Student: The target is a bacterial YgiT-type zinc finger domain-containing protein, with the sequence: MENTKCHFCGKEEFEERHVEYVYRRDGKYLIIRNVPCEVCLSCGERYYPAEALLAIEKRFKAIHEKHELPQQTVKVPIEAFAAK

The starting antibody Fv is: VH: DVQLQESGPSLVKPSQTLSLTCSVTGDTDDVESWSWIRKFPGNRLEYMGYVDGDGESEYNPSLKSRISITRDTSKNQYYLDLNSVTTEDTATYYCANMTFGYWGQGTLVTVSA VL: DIVLTQSPATLSVTPGNSVSLSCRASQSVNRRLHWYQQKSHESPRLLIKYARLLESGIPSRFRGRGRGTRFRLSINSVETEDFGMYFCQQDYGDIPTFGGGTKLEIK

A model of the two together, with the target as the first chain:
């Protein structure tokens, strides 16, 4: 019942999509593709299933704590904002 | 089986540095990141920061100017230094890995003249 | 910081009855909200991850639900071992934060 309404806009219209999710914890990152989520058609807010988040966490721990190899890696530039 | 044990002084004077050690024993090959959390009188919990397997640390911004979390990998020991303490730093201090659900027993540190 | 507000502050219950605890977040945490139990003189014990998934070894009388900003922890038929403090915790934001706790005590 409660899961049928968007917390941002209160609407009840959702679409299932598969999206890219960036899981961040303690300064480390994991990009996961094709993650199932519900998207509010009115405001665009994404809601991820608990089971998906747990599965992502397990991969995150395997890679960052147990040194398993990821499927691939990318280089990500990091810059400080410069106000000019 | 992983065991965490916090150690250090139970009483610290204001303006001094609070220094604690977390000693980790058991099967530690799987866990490389360790955090410090404190619980104030009145049961408020505060995340303080972490150190990871690469020796990188990040801190709660509220503490950033006075906190240091470091490690000695050869000893499986992780350190908290909190500078310039006041009586408001009186708390029970825990080391933990919250992702794996590992917590130490906690150590009460009282800051009192 | 994401503020987590727990209510009620104290819940008095007779063993065998059921209770529900509330946690509200100041902004959406999606489902990255977790529940801990802490008994006197013990470390926090993780009960529920991601709003609803029970940790291994946690009795099925515990149930979590919610997403976004409103979350609840239910205990069906409270047992004497369940008395203690309960905290919600989020890891959606930049820094993990905890709720102020709900004390579950014997009536």
């Amino acid at each position: 019942m409660e899961n049928t309404k968007c917390h941002f806009c209160g609407k009840e219209e959702f679409e299932e999509r598969h999206v890219e999710y960036v899981y961040r914890r303690d300064g480390k990152y994991l990009i996961i593709r094709n993650v199932p989520c519900e998207v509010c058609l009115s405001c665009g807010e994404r809601y991820y299933p608990a089971e998906a988040l747990l599965a992502i966490e397990k991969r995150f721990k395997a890679i960052h704590e147990k040194h398993e190899l990821p499927q691939q890696t990318v280089k990500v530039p990091i810059e400080a904002f410069a106000a000019k | 089986d992983v065991q965490l044990q916090e150690s250090g002084p139970s009483l610290v004077k204001p303006s001094q540095t609070l220094s604690l050690t977390c000693s980790v024993t058991g099967d530690t090959d799987d866990v490389e990141s360790w955090s410090w959390i404190r619980k104030f009188p009145g049961n408020r919990l505060e995340y303080m920061g972490y150190v990871d397997g690469d020796g990188e640390s990040e801190y709660n911004p509220s503490l950033k100017s006075r906190i240091s979390i470091t490690r000695d990998t050869s000893k499986n020991q992780y350190y908290l230094d909190l500078n310039s303490v006041t009586t408001e730093d009186t708390a029970t201090y825990y080391c933990a890995n919250m992702t794996f659900g590992y917590w130490g027993q906690g150590t009460l540190v009282t800051v009192s003249a | 910081d994401i503020v987590l507000t727990q209510s009620p502050a104290t819940l008095s219950v007779t063993p065998g009855n059921s209770v529900s605890l509330s946690c509200r977040a100041s902004q959406s945490v999606n489902r990255r909200l977790h529940w801990y139990q802490q008994k006197s003189h013990e470390s926090p014990r993780l009960l529920i991850k991601y709003a609803r998934l029970l940790e291994s070894g946690i009795p099925s009388r515990f149930r979590g639900r919610g997403r976004g900003t409103r979350f609840r922890l239910s205990i069906n038929s409270v047992e004497t071992e369940d008395f203690g403090m309960y905290f919600c915790q989020q890891d959606y934001g930049d820094i993990p934060t905890f709720g102020g706790g709900t004390k579950l005590e014997i009536k």

Tutor: All structures and binding effects discussed here come from computer prediction, and none from experiment.

Student: I'll number each chain sequentially, with H: for heavy, L: for light and no prefix for the target. The first step is H:Glu32Ser + L:Arg31Asp. How does it fare?

Tutor: It underperforms badly in silico. In the starting design, our template, H:Glu32 in CDR-H1 hydrogen-bonds to Glu65 and His67, while L:Arg31 in CDR-L1 bonds to the Tyr48 backbone and rests against Pro49 and Ala50. With both shortened and one charge reversed, the antibody cannot be placed reliably. Either replacement could be responsible.

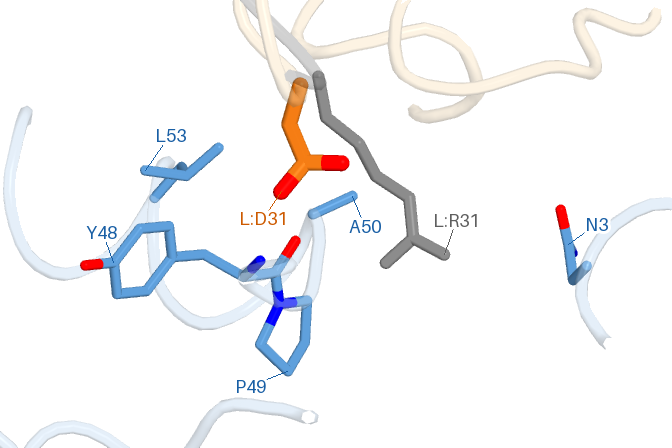
L:Arg31Asp overlaid on the earlier pose, with the old side chain gray, the new one orange, and target residues including Tyr48, Pro49 and Ala50 blue. Throughout, dashed lines are the polar contacts of just the one model drawn; only those that persist from model to model count as bonds in the text.

Student: What about H:Asp52Pro + L:Leu53Gly?

Tutor: Predicted binding is far weaker, with no trustworthy pose. H:Asp52 in CDR-H2 forms a salt bridge with Lys28, and L:Leu53 in CDR-L2 covers the helical residues Ala50, Glu51 and Leu54. Proline removes the charge and constrains the backbone, and glycine leaves no side chain to bury. Their effects cannot be separated.

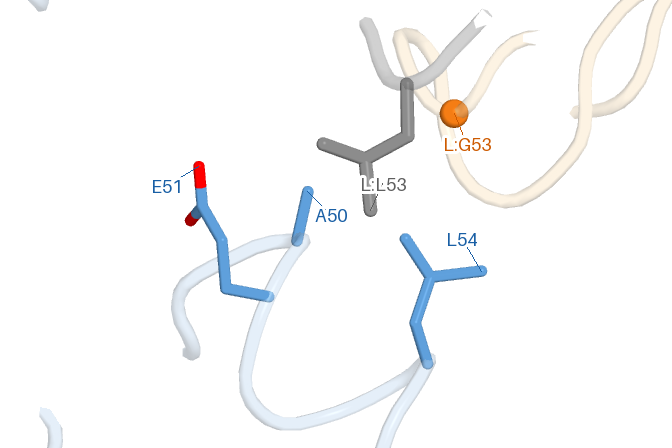
L:Leu53Gly beside Ala50, Glu51 and Leu54.

Student: And H:Phe100Glu + L:Tyr50His?

Tutor: The modelled interface deteriorates sharply. In CDR-H3, glutamate trades the ring's contact with Lys61 and Glu65 for a salt bridge to Lys61. In CDR-L2, histidine still meets Ala50, Leu53 and Leu54 but lacks tyrosine's hydrogen bonds to Tyr23 and Glu57. Heavy-chain links to Gly27, Lys28 and Glu65 also disappear.

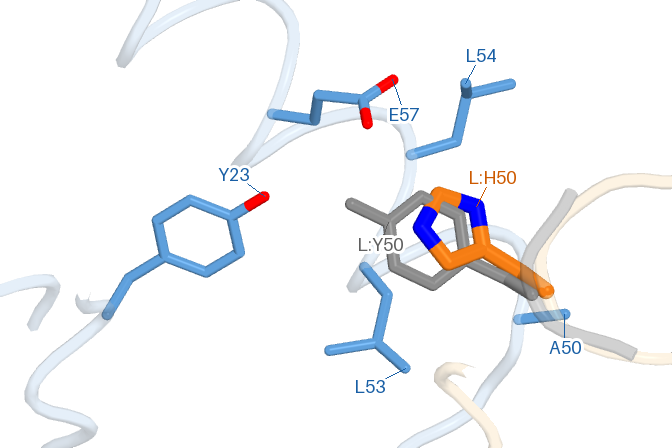
L:Tyr50His with Tyr23, Ala50, Leu53, Leu54 and Glu57.

Student: What does H:Asp30Ser + L:Tyr50Trp do?

Tutor: It is predicted to bind more weakly, and in a different pose. H:Asp30 lies against Lys66, whereas serine only grazes Gly27 and Lys28. The tryptophan ends up at Leu69, Pro70 and Gln71, away from tyrosine's site. Perhaps the larger ring fits that site poorly, though the serine may contribute.

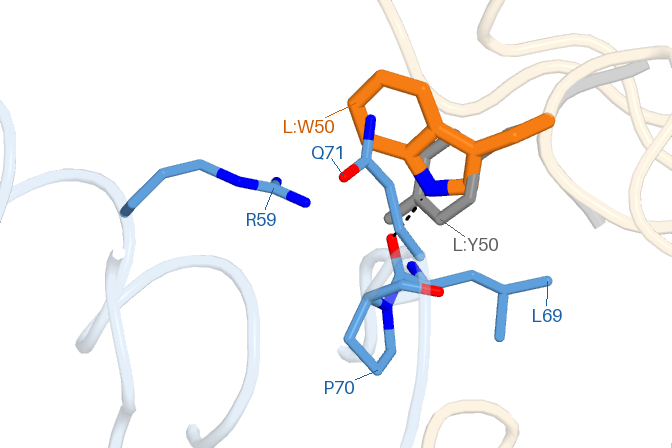
L:Tyr50Trp near Leu69, Pro70 and Gln71, with the old binder overlaid on the new pose.

Student: Next comes L:Arg31Lys.

Tutor: This underperforms the template in silico. Lysine keeps the charge and touches Ala50, but loses Pro49 and the Tyr48 backbone bond. Framework residue L:Arg67 also lets go of the Asn3 backbone. Charge alone seems insufficient, so arginine's flat, hydrogen-bonding guanidinium group probably matters.

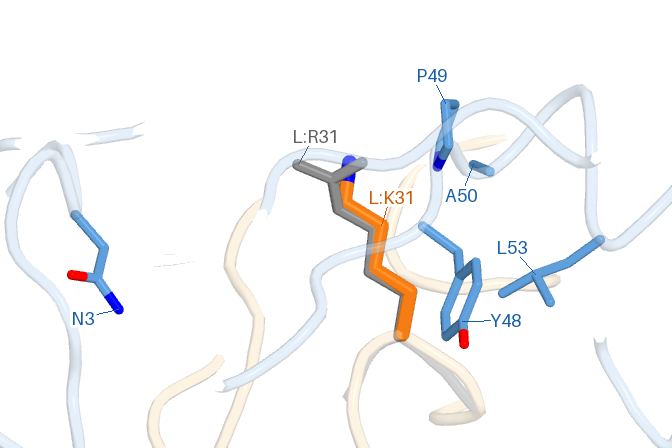
L:Arg31Lys near Tyr48, Pro49 and Ala50.

Student: How about L:Gly93Ser?

Tutor: Predicted binding is essentially unchanged. Neither residue holds a lasting target contact from this CDR-L3 position, and H:Thr99 easing away from Arg25 has little apparent cost. The template stays.

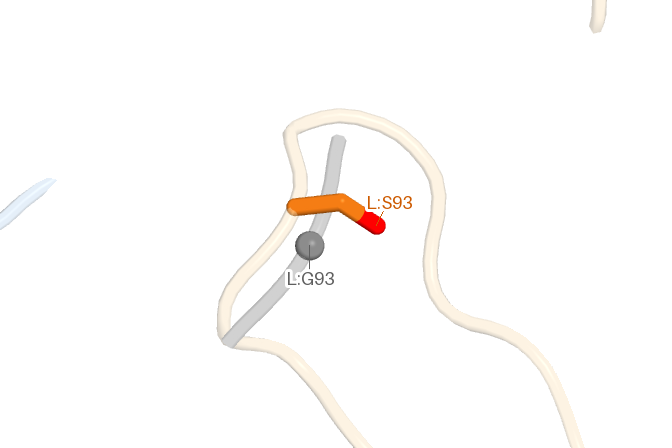
L:Gly93Ser, with no target residue close enough to show.

Student: What happens with H:Ser35Asp + H:Phe100Leu?

Tutor: The modelled interface deteriorates. H:Ser35 just brushes Asp26, so aspartate there brings negative charges together. Leucine retains Lys61 but no longer reaches Glu65, and the links from H:Glu32 to Glu65 and H:Asp54 to Lys28 go. Repulsion and reduced packing are both plausible causes.

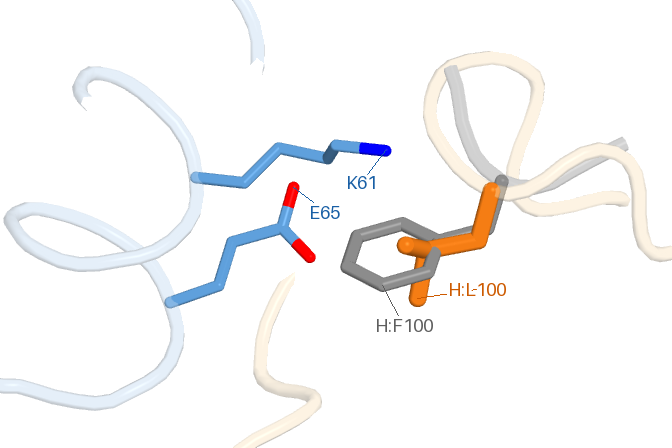
H:Phe100Leu beside Lys61 and Glu65.

Student: And H:Met98Ser + L:Asn30Gln?

Tutor: The pair comes out about level in silico, so the template stands. H:Met98 hardly reaches Arg25, while serine bonds to it through the backbone and also to Glu65. L:Asn30 hydrogen-bonds to the Arg46 and Tyr48 backbones, but the longer glutamine merely leans on Tyr48. H:Val31 gains contact with Glu65 and His67 as H:Glu32 loses its bonds to them. Gains and losses may cancel.

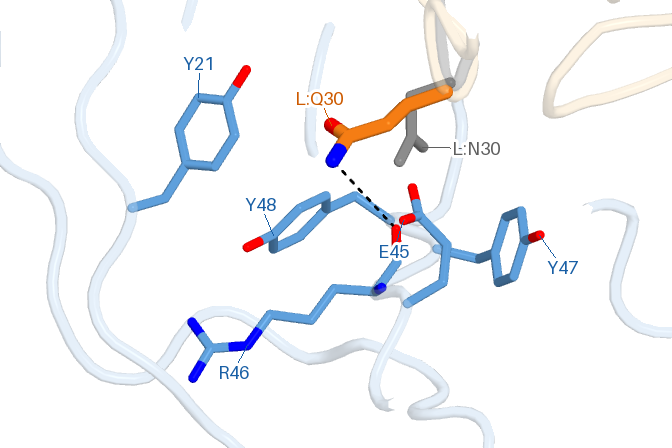
L:Asn30Gln near Arg46, Tyr47 and Tyr48.

Student: What does L:Arg31Ile give?

Tutor: Much weaker predicted binding, and no dependable pose. Isoleucine is branched and nonpolar, and its side chain cannot reproduce arginine's bond to the Tyr48 backbone. Together with the lysine result, this suggests the site needs both reach and the right hydrogen-bond donor.

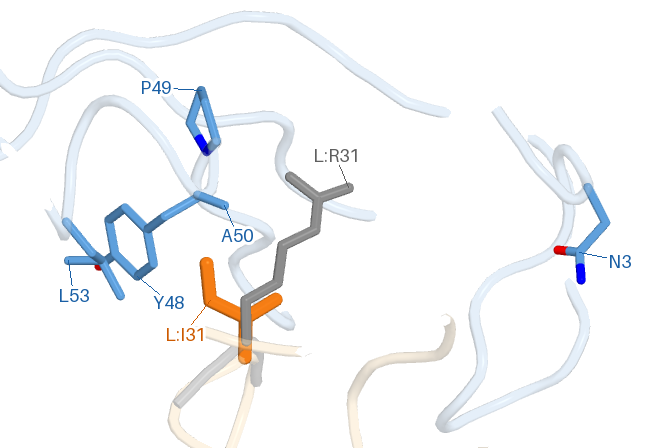
L:Arg31Ile near Tyr48, Pro49 and Ala50.

Student: Then H:Val31Glu?

Tutor: In silico, it underperforms. Valine only skims Glu65. Glutamate reaches His67, but neighbouring H:Glu32 loses its bonds to Glu65 and His67 and sits charge against charge with Glu65, while H:Asp30 leaves Lys66. Another acid in this already acidic loop may unsettle it.

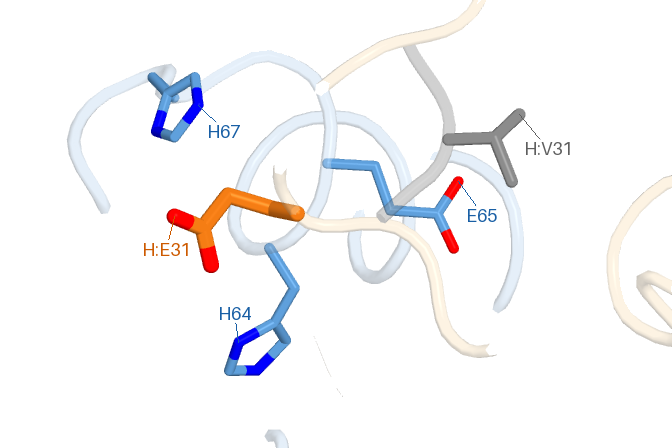
H:Val31Glu near His64, Glu65 and His67, with the old binder overlaid on the new pose.

Student: What about H:Asp52Asn?

Tutor: It is predicted to bind more tightly and becomes the template. The Lys28 salt bridge gives way to a hydrogen bond with the Asp26 backbone. H:Ser33 now nestles against Asp26 and bonds to it, although L:Arg32 loses the Arg24 backbone. A neutral amide can donate a hydrogen bond where aspartate cannot, and probably sits more comfortably near acidic Asp26.

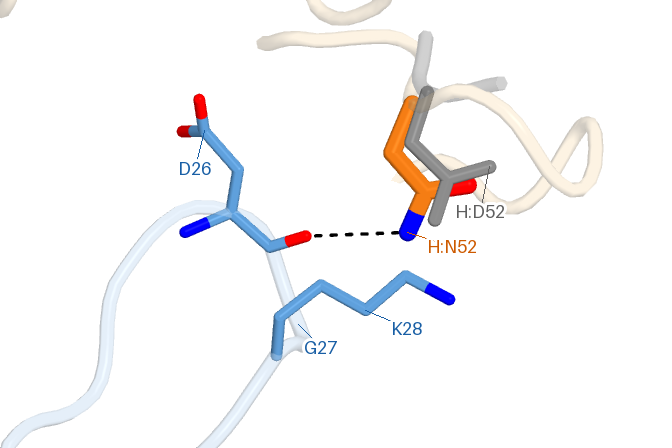
H:Asp52Asn beside Asp26, Gly27 and Lys28.

Student: And H:Phe100Glu by itself?

Tutor: The modelled interface is about as good as before, and the replacement is not kept. Glutamate pairs with Lys61 but also approaches Glu65, so attraction and repulsion may balance. This points to L:Tyr50His as the main problem in the earlier pair, although the template has since changed.

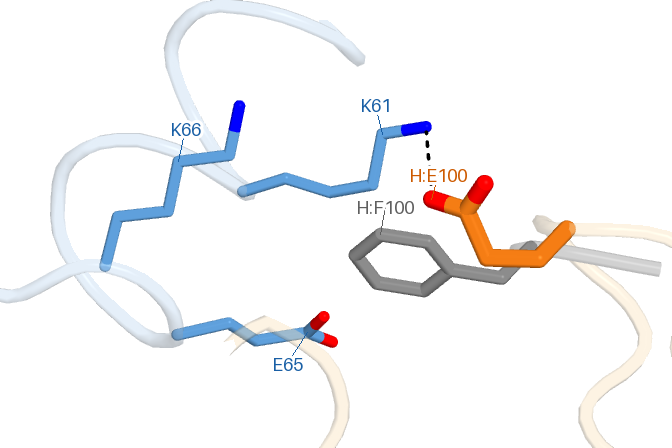
H:Phe100Glu near Lys61, Glu65 and Lys66.

Student: What follows from H:Asn52Thr?

Tutor: Predicted binding weakens. Threonine touches Lys28 but misses the Asp26 backbone bond. H:Glu32 also loses His67, while L:Arg32 gains a bond to Tyr23. Removing the negative charge is apparently not enough, and asparagine's amide geometry seems to count.

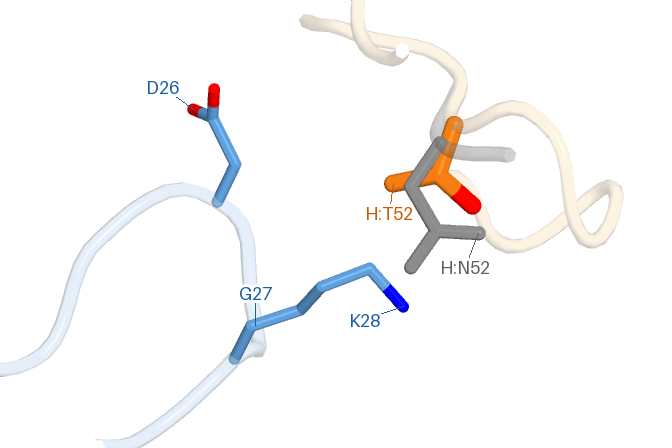
H:Asn52Thr beside Asp26, Gly27 and Lys28.

Student: How does H:Ser33Glu + H:Tyr50Glu fare?

Tutor: It underperforms by a wide margin in silico, with no credible placement. Both original residues lie against Asp26: H:Ser33 hydrogen-bonds to it, and H:Tyr50 in CDR-H2 bonds to the backbone there and at Gly27. Surrounding an aspartate with glutamates probably causes repulsion, besides sacrificing the aromatic ring.

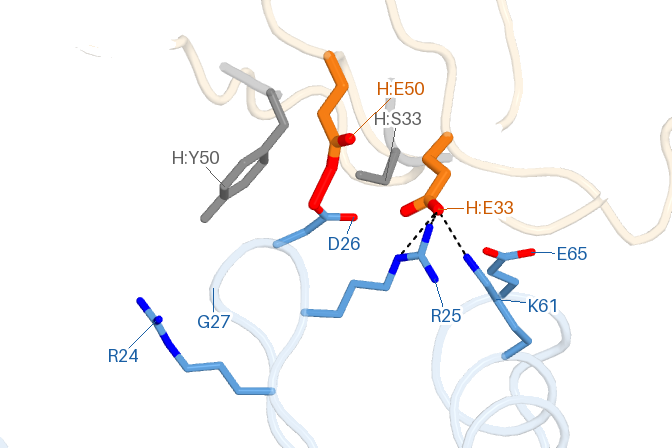
H:Ser33Glu + H:Tyr50Glu near Arg25, Asp26 and Gly27.

Student: And H:Ser33Arg?

Tutor: The modelled interface deteriorates greatly. Serine's hydrogen bond is exchanged for salt bridges to Asp26 and Glu65 and contact with Phe60. These look favorable, so the contacts don't explain the result. The position may simply suit a small residue.

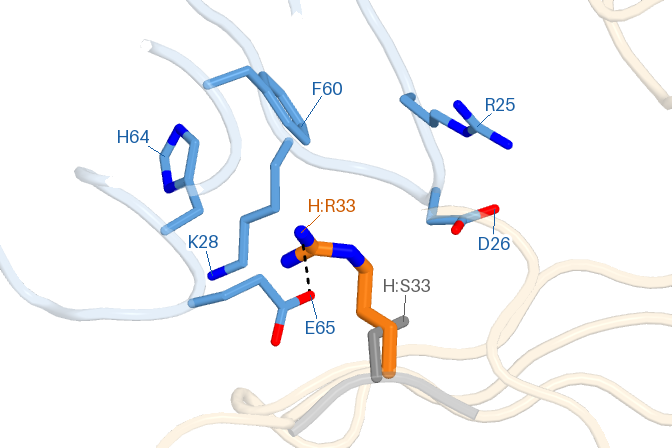
H:Ser33Arg near Asp26, Phe60 and Glu65.

Student: Next is H:Thr99Asp + L:Arg52Lys.

Tutor: This outperforms the template in silico and takes its place. Aspartate gives up threonine's hydrogen bond to Arg25 and forms a salt bridge with Lys61, despite nearby Glu57. H:Met98 settles against Arg25 and Phe60, with a backbone bond to Arg25, while H:Phe100 withdraws from Lys61 and Glu65. In CDR-L2, lysine preserves arginine's Ala50 contact and Glu51 salt bridge. The visible changes center on CDR-H3, but neither replacement is tested alone.

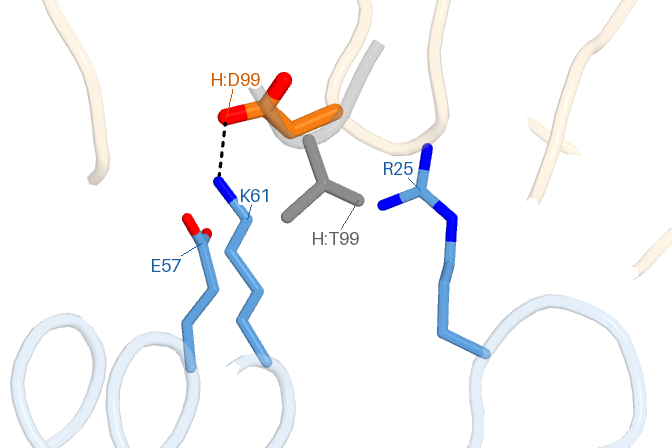
H:Thr99Asp with Arg25, Glu57 and Lys61.

Student: What about L:Arg31Ile + L:Lys52Tyr?

Tutor: It is predicted to bind far more weakly, and no convincing pose emerges. In this template L:Arg31 pairs with Glu2 as well as holding Tyr48, and L:Lys52 pairs with Glu51. Neither new side chain is charged. Isoleucine alone had a similar effect earlier, so we learn little about the tyrosine.

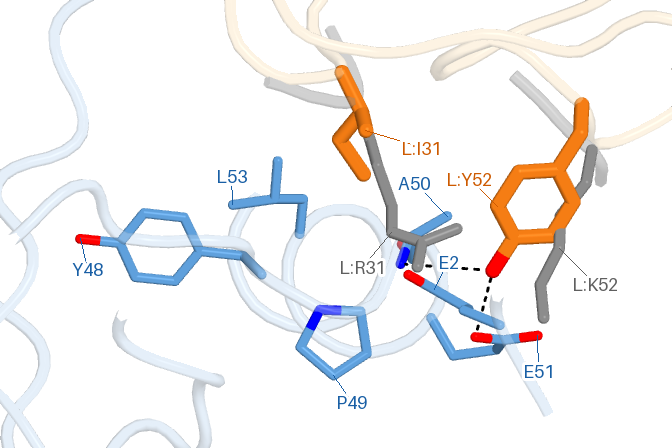
L:Arg31Ile + L:Lys52Tyr near Glu2, Tyr48, Ala50 and Glu51.

Student: And H:Asp29Thr?

Tutor: Predicted binding hardly shifts, and the template is retained. Aspartate has no persistent target contact here and threonine scarcely reaches Glu65, so this CDR-H1 position appears peripheral.

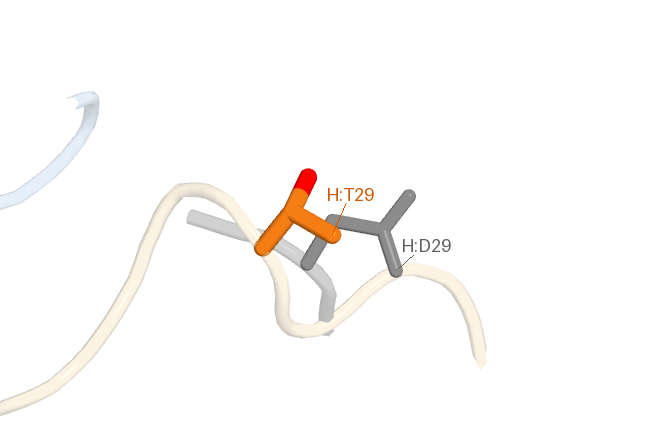
H:Asp29Thr, with no target residue near enough to draw.

Student: Which design is best overall?

Tutor: The one carrying H:Asp52Asn + H:Thr99Asp + L:Arg52Lys, which outperforms the start in silico and has a confidently modelled interface. Its sequence is: VH: DVQLQESGPSLVKPSQTLSLTCSVTGDTDDVESWSWIRKFPGNRLEYMGYVNGDGESEYNPSLKSRISITRDTSKNQYYLDLNSVTTEDTATYYCANMDFGYWGQGTLVTVSA VL: DIVLTQSPATLSVTPGNSVSLSCRASQSVNRRLHWYQQKSHESPRLLIKYAKLLESGIPSRFRGRGRGTRFRLSINSVETEDFGMYFCQQDYGDIPTFGGGTKLEIK

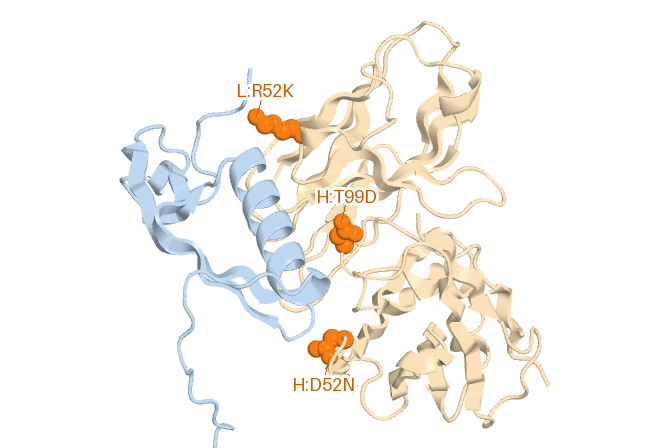
The final complex, with the target pale blue, the binder pale orange and the side chains that differ from the start as orange spheres.

Student: So what does this target want from a binder?

Tutor: On the light chain, the predictions favor arginine at L:31 to hold the Tyr48 backbone. They also appear to favor L:Tyr50 against the helix from Ala50 to Glu57, with L:Leu53 beside it, though that evidence comes from paired replacements. Positive side chains meet the target's acids: L:Lys52 at Glu51, L:Lys49 at Glu57 and L:Arg67 at Glu38.

On the heavy chain, they favor neutral hydrogen-bonding residues around Asp26 and Gly27: a small H:Ser33, an aromatic H:Tyr50 and the amide of H:Asn52. In the best design, acids face the target's basic residues, with H:Asp99 at Lys61, H:Asp54 at Lys28, H:Glu58 at Arg24 and L:Asp91 at Arg25.

The predictions disfavor extra acids near Asp26 or at H:31, bulk at H:33, and any of the tested substitutes for L:Arg31 or L:Tyr50. A new salt bridge is not enough by itself, and the side chain's size and its charged neighbours seem to matter as well.